# Tuning an antibody Fv against dihydroneopterin aldolase

The surface this Fv covers on dihydroneopterin aldolase from Burkholderiales is one face of a helix, plus neighboring strands and loops. It mixes charged side chains with small hydrophobic ones and exposed prolines. All structures and binding effects here are a prediction model's best guesses, not measurements.

Target: MLPAFRFQPPATPADKGTRSSQVLGLQRPAKPDLLLIRKLALPARIGVYDWEQEAPQPIVLDLCFEPPASPASVTDRLEDTVDYAQVVARLREIALAEPKQLVEAMAHRMAEVLMEEFDARWVSLELVKTAPIPGSEVGIRIERQR

Starting Fv: VH: EVQLVESGGGLIQPGGSLRLSCAASGFTFSRYEMSWVRQAPGKGLEWVSVIFVGGSTFYADSVKGRFTISRDNSKNTLYLQMSSLRAEDTAVYYCARTSGFAMGYWGQGTMVTVSS VL: DIQMTQSPFTLSASVGDRVTITCRASQSIFRSLNWYQQKPGKAPKLLIYASNKLYSGVPSRFSGSESGTDFTLTISSLQPEDFATYYCQQYYDIPLTFGQGTKVEIK

Numbering is sequential along each chain. Binder residues are marked VH or VL, and "the template" is the best design so far, initially the starting Fv.

## 1. VH Ser56His, VL Tyr91Asp, VL Ile94Glu

The calculation favors this design, and it becomes the template. VH His56 keeps serine's hydrogen bonds to target Glu93, while its larger ring also reaches Ala97 and Glu98. VL Asp91 retains the backbone hydrogen bond to target Arg92. VL Ile94 grazed target Arg92 and Leu96, whereas glutamate grazes Arg45. VH Arg31 also gains a backbone hydrogen bond to target Gln86. Histidine's reach is a plausible benefit, though no edit is isolated.

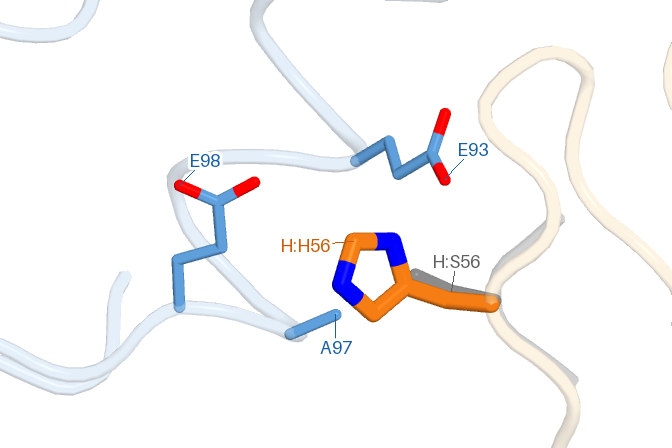
VH Ser56His near target Glu93, Ala97 and Glu98, with the old side chain gray, the new one orange and target residues blue. Dashes in these pictures mark polar contacts in a single prediction; the text goes by what most predictions agree on, which may be fewer bonds.

## 2. VL Phe30Leu, VL Arg31Ser, VL Ser32Leu, VL Asp91Tyr

The modelled interaction gets stronger, so all four edits carry forward. VL Leu30 keeps phenylalanine's contact with target Pro58 and adds Ala41. VL Leu32 packs on target Pro43, where serine had no steady contact. Neither residue at VL 31 engages the target, and VL Tyr91 keeps the backbone bond to target Arg92. Leucines suit this nonpolar patch, which may outweigh losing VH Arg31's backbone bond.

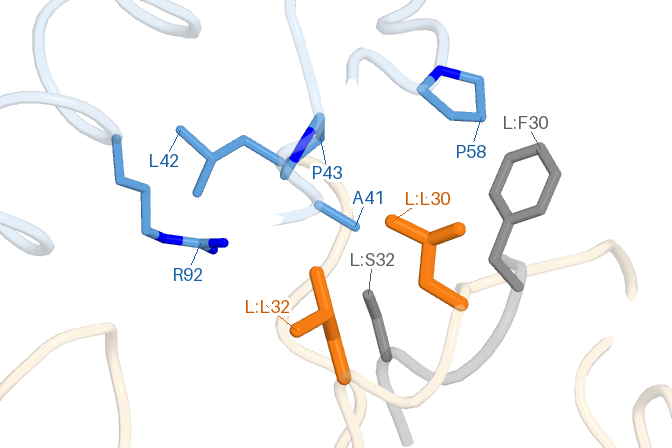
VL Phe30Leu and Ser32Leu with target Ala41, Leu42, Pro43 and Pro58.

## 3. VH Phe101Tyr

The modelled interaction is about the same, and the template stays. Phenylalanine lies against target Arg92, while tyrosine rests on Val88 instead. The added hydroxyl finds no hydrogen bond, so this looks like an even trade of packing partners.

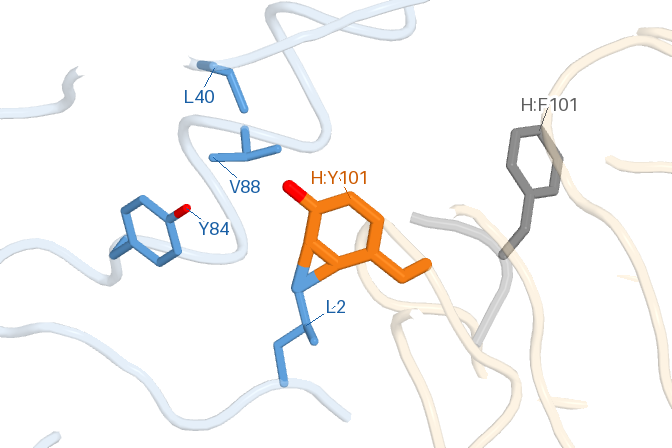
VH Phe101Tyr near target Tyr84 and Val88, with the old binder laid onto the new pose.

## 4. VH Phe58Tyr, VH Gly100Met, VL Tyr92Leu

This set is disfavored by the calculation and dropped. VH Tyr58 stays on target Ala97 and adds a hydrogen bond to Leu96's backbone. VH Met100 reaches target Ala85, where glycine had no steady contact. VL Leu92 keeps target Pro43 and gains a backbone bond to Arg92, but loses tyrosine's packing and hydrogen bond at Pro56. VL Leu30 also leaves target Ala41. The losses around the prolines may cost more than the additions return.

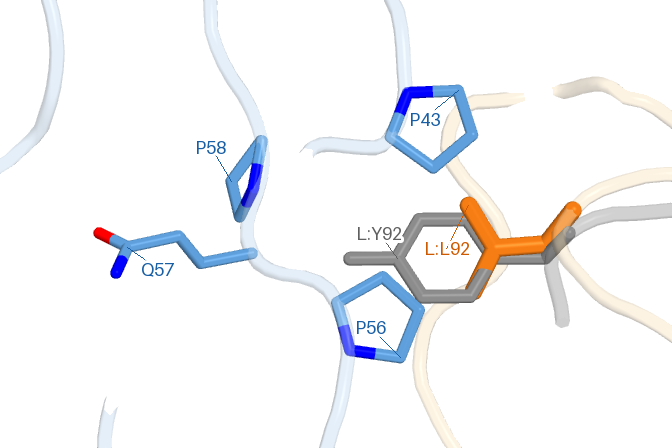
VL Tyr92Leu beside target Pro43, Pro56 and Pro58.

## 5. VL Tyr92Phe

The calculation is essentially indifferent, so tyrosine stays. Phenylalanine still packs on target Pro43 and Pro56, giving up only the hydrogen bond to Pro56's backbone. Aromatic faces stack well on prolines, and the ring appears to matter more here than its hydroxyl.

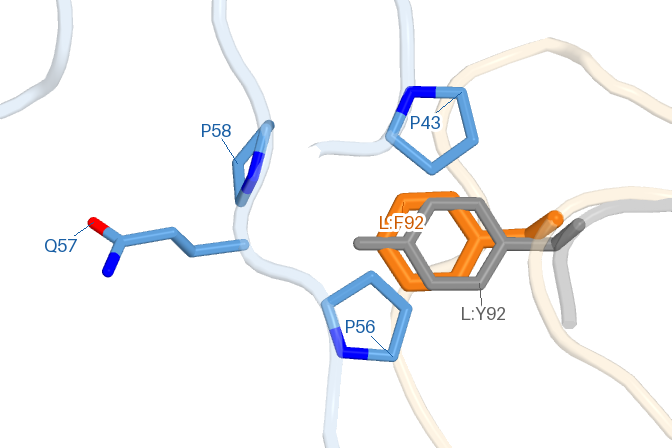
VL Tyr92Phe beside target Pro43 and Pro56.

## 6. VH Gly54His, VH Phe101Glu, VL Tyr91Lys

The modelled interaction gets much weaker, and the template stands. VH His54 keeps the backbone bond to target Glu93 and adds packing and a hydrogen bond with Arg90. However, VH Glu101 loses phenylalanine's hold on target Arg92, and VL Lys91, though still bonded through its backbone, puts a positive charge beside that arginine. Lost packing and repulsion could both contribute.

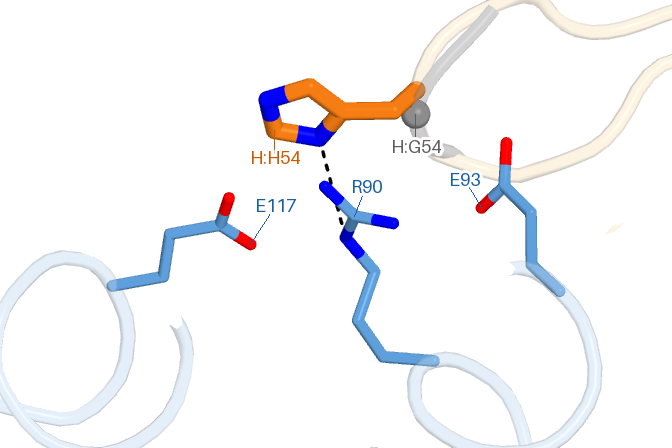
VH Gly54His near target Arg90 and Glu93.

## 7. VL Glu94Ile

This reversion is favored by the calculation and gives the new template. Glutamate had formed a salt bridge with target Arg45, which isoleucine only brushes, and VL Leu32 slips off target Pro43. In exchange, VH Glu33 gains a salt bridge with target Arg92, and VL Tyr91 packs against the same arginine. The benefit therefore seems indirect, perhaps from a better seating around target Arg92.

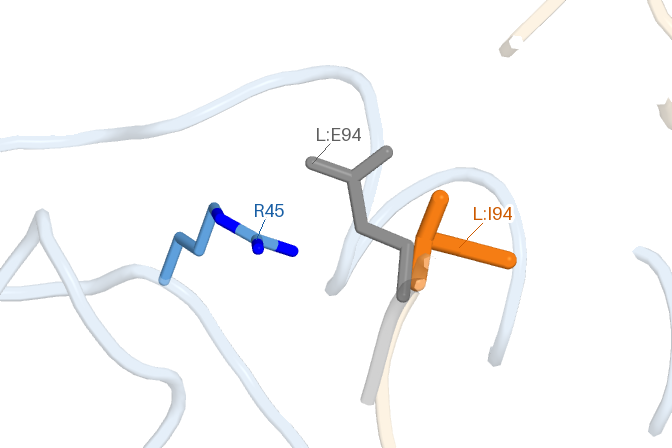
VL Glu94Ile next to target Arg45.

## 8. VH Phe52Tyr, VH His56Ile, VL Phe30 restored by Leu30Phe

The calculation strongly disfavors these edits, and none is kept. It cannot place the Fv reliably, so only the old contacts offer clues. VH Phe52 and His56 both press on target Glu93, and isoleucine cannot supply histidine's side-chain hydrogen bond. VL Leu30 covers target Ala41, Leu42 and Pro58, but phenylalanine was accommodated there initially, making the VH edits likelier suspects.

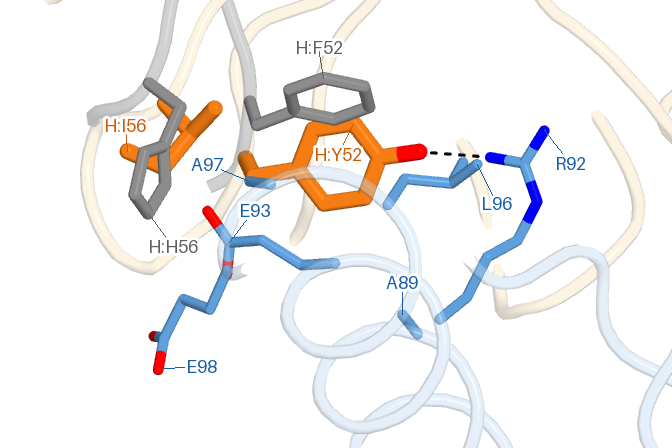
VH His56Ile and Phe52Tyr around target Glu93, Ala97 and Glu98.

## 9. VH Glu33Ala, VH Gly54Ser, VL Tyr92Asp

Here the modelled interaction gets far weaker, leaving the template unchanged. No trustworthy pose emerges. VH Ala33 cannot form the salt bridge with target Arg92, and VL Asp92 offers charge where a ring covered target Pro43 and Pro56. VH Ser54 adds a side chain where glycine's backbone bonds to target Glu93. Any of these could hurt.

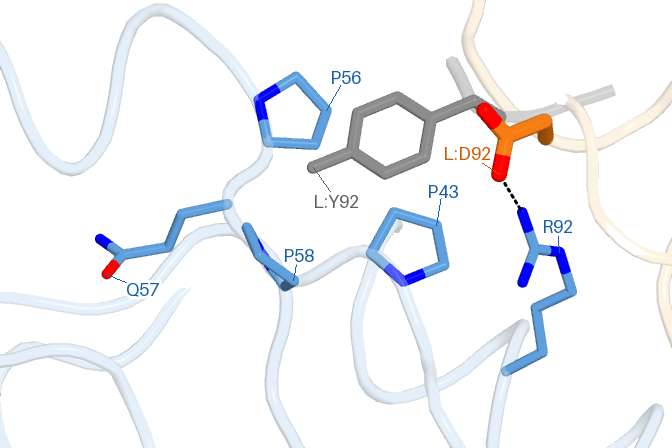
VL Tyr92Asp near target Pro43, Pro56 and Arg92.

## 10. VH Arg31Ala, VH Phe52Val, VH Val53Leu, VH Gly54Phe

This combination is heavily disfavored by the calculation and discarded. In the template, VH Arg31, Phe52 and Val53 rest on target Gln86, Glu93 and Arg90 respectively, while VH Gly54 bonds to target Glu93. The new pose is uncertain, but shrinking two side chains and enlarging two plausibly spoils the fit along the helix.

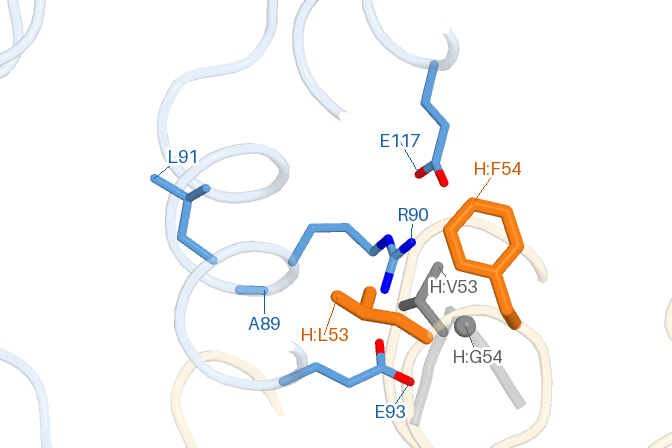
VH Gly54Phe and Val53Leu near target Arg90 and Glu93, with the variant laid onto the earlier pose.

## 11. VH Gly54Asp, VH Gly55Tyr, VH Phe101Tyr, VL Tyr92Val

The modelled interaction weakens sharply, so the template is retained. The binding geometry is unresolved. Both VH glycines offered backbone bonds to target Glu93, and aspartate could repel that residue while tyrosine crowds the turn. VL Val92 lacks the ring that covered the target prolines. VH Phe101 touches target Leu42, Val88 and Arg92, but tyrosine there was neutral on an earlier template and is less suspect.

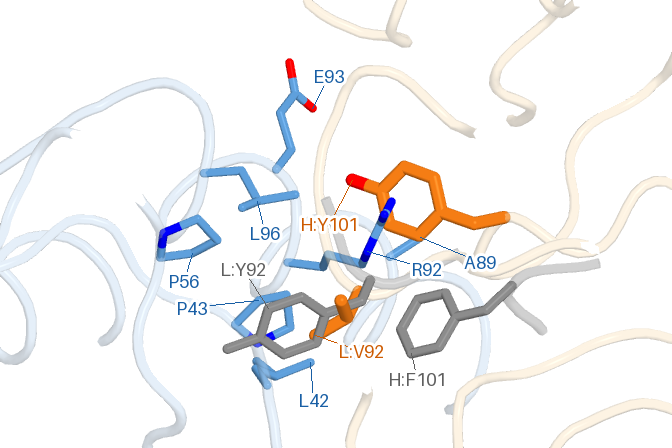
VL Tyr92Val and VH Phe101Tyr near target Leu42, Pro43, Pro56 and Arg92, with the variant laid onto the earlier pose.

## 12. VH Arg31Val, VH Gly54Asn, VL Tyr91Trp

The design is strongly disfavored by the calculation and set aside. VH Val31 only skims target Gln86, where arginine packed, although VH Tyr32 steps in. VL Trp91 preserves tyrosine's contacts with target Arg92. VH Asn54 keeps its backbone bond to target Glu93, packs on it and hydrogen-bonds to Glu98. Yet VH Gly55 and His56 lose their backbone bonds to target Glu93, while VH Val53 gains one. That rearrangement may be costly, though the contacts do not fully explain so large a drop.

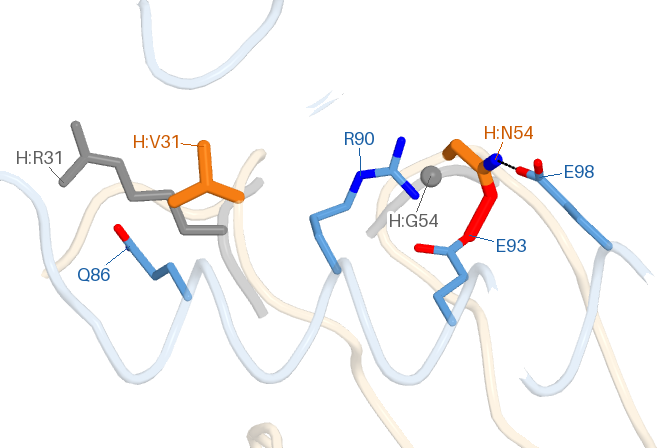
VH Gly54Asn and Arg31Val with target Gln86, Glu93 and Glu98.

## 13. VH Phe52Trp, VH Ser99Val, VH Phe101Leu, VL Asp93Ser

Again the modelled interaction gets much weaker, and nothing carries forward. Without a dependable pose, the causes are guesses. VH Trp52 may be too large against target Glu93, and VH Leu101 replaces the ring spanning target Leu42, Val88 and Arg92. VL Asp93 touches target Pro56 and forms a salt bridge with Arg45, which serine cannot do. VH Ser99 had no steady contact to lose.

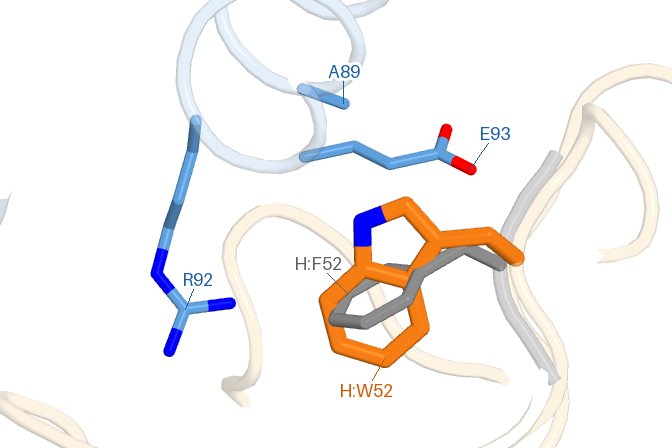
VH Phe52Trp near target Ala89, Arg92 and Glu93, with the variant laid onto the earlier pose.

## 14. VH Arg31Glu, VH Phe52Leu, VH His56Glu, VL Tyr91Gly

The calculation disfavors this set by a wide margin, so the template holds. No convincing complex forms. VH Glu56 would put negative charge beside target Glu93 and Glu98, where histidine sat, a likely mismatch. VL Gly91 has no side chain to lay on target Arg92. VH Glu31 and Leu52 also alter the packing on target Gln86 and Glu93.

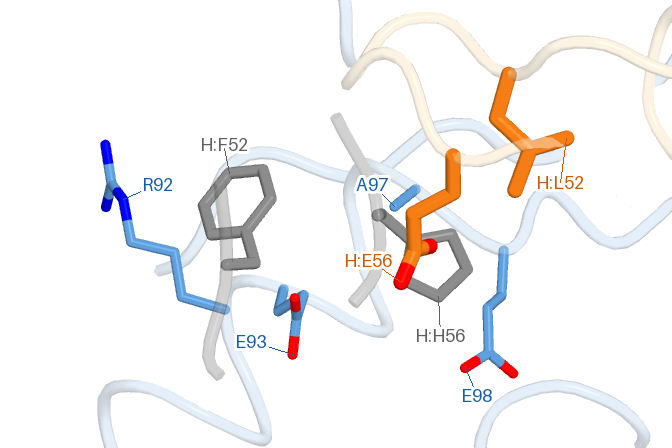
VH His56Glu and Phe52Leu near target Glu93, Ala97 and Glu98.

## 15. VH Glu33Leu, VL Tyr91Gln, VL Tyr92Trp

The modelled interaction becomes far weaker, and the edits are dropped. VL Trp92 spreads over target Leu42, Pro43, Gln57 and Pro58 but leaves Pro56. VH Leu33 trades the salt bridge with target Arg92 for packing on Ala89. VL Gln91 keeps only the backbone bond to that arginine, and VH Phe101 loses its packing. Stripping target Arg92 of partners is the likeliest explanation.

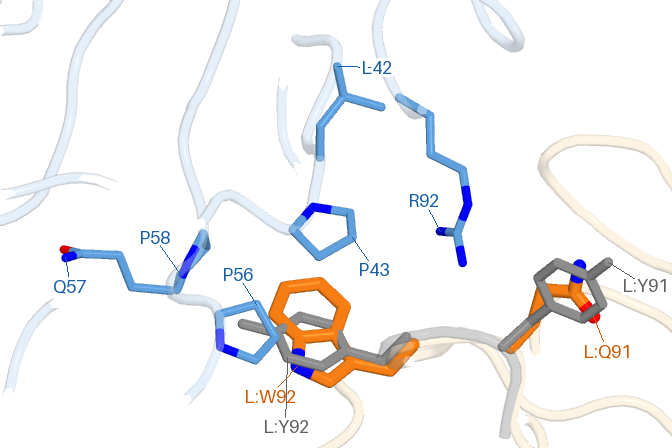
VL Tyr92Trp and Tyr91Gln with target Pro43, Pro56, Pro58 and Arg92.

## What this target wants

Design 7 is the best overall, with a confidently modelled interface and a predicted interaction far stronger than the start's. Its net edits are VH Ser56His and VL Phe30Leu, Arg31Ser and Ser32Leu.

Final Fv: VH: EVQLVESGGGLIQPGGSLRLSCAASGFTFSRYEMSWVRQAPGKGLEWVSVIFVGGHTFYADSVKGRFTISRDNSKNTLYLQMSSLRAEDTAVYYCARTSGFAMGYWGQGTMVTVSS VL: DIQMTQSPFTLSASVGDRVTITCRASQSILSLLNWYQQKPGKAPKLLIYASNKLYSGVPSRFSGSESGTDFTLTISSLQPEDFATYYCQQYYDIPLTFGQGTKVEIK

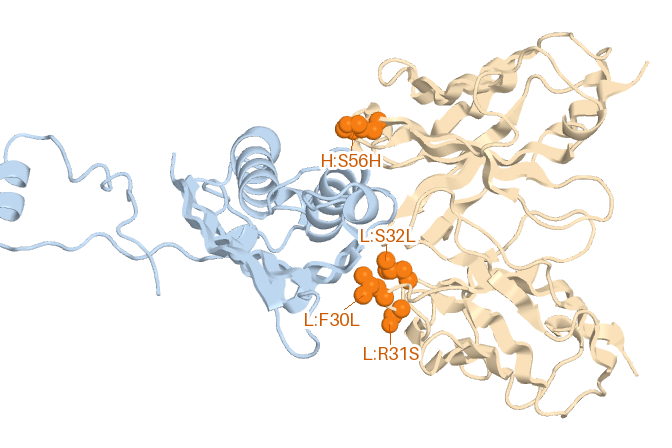
The final complex, with the target pale blue, the binder pale orange and side chains that differ from the start as orange spheres.

The predictions favor an interface centered on target Arg92 and Glu93. The arginine suits an acid at VH 33 and aromatic rings at VH 101 and VL 91. The glutamate suits packing from VH Phe52, backbone bonds from VH Gly54 and Gly55, and a hydrogen-bonding side chain at VH 56, histidine in the best design.

On the nonpolar patch, the predictions favor leucine at VL 30 and tyrosine or phenylalanine at VL 92, against target Pro43 and Pro56. VL Asp93 pairs with target Arg45, while isoleucine is preferred to a second acid at VL 94.

The calculations argue against positive charge beside target Arg92, acids beside target Glu93, and losing the ring at VL 92. Every design replacing VH Gly54 is also strongly disfavored. These cautions all come from combined edits, so none is pinned on a single residue.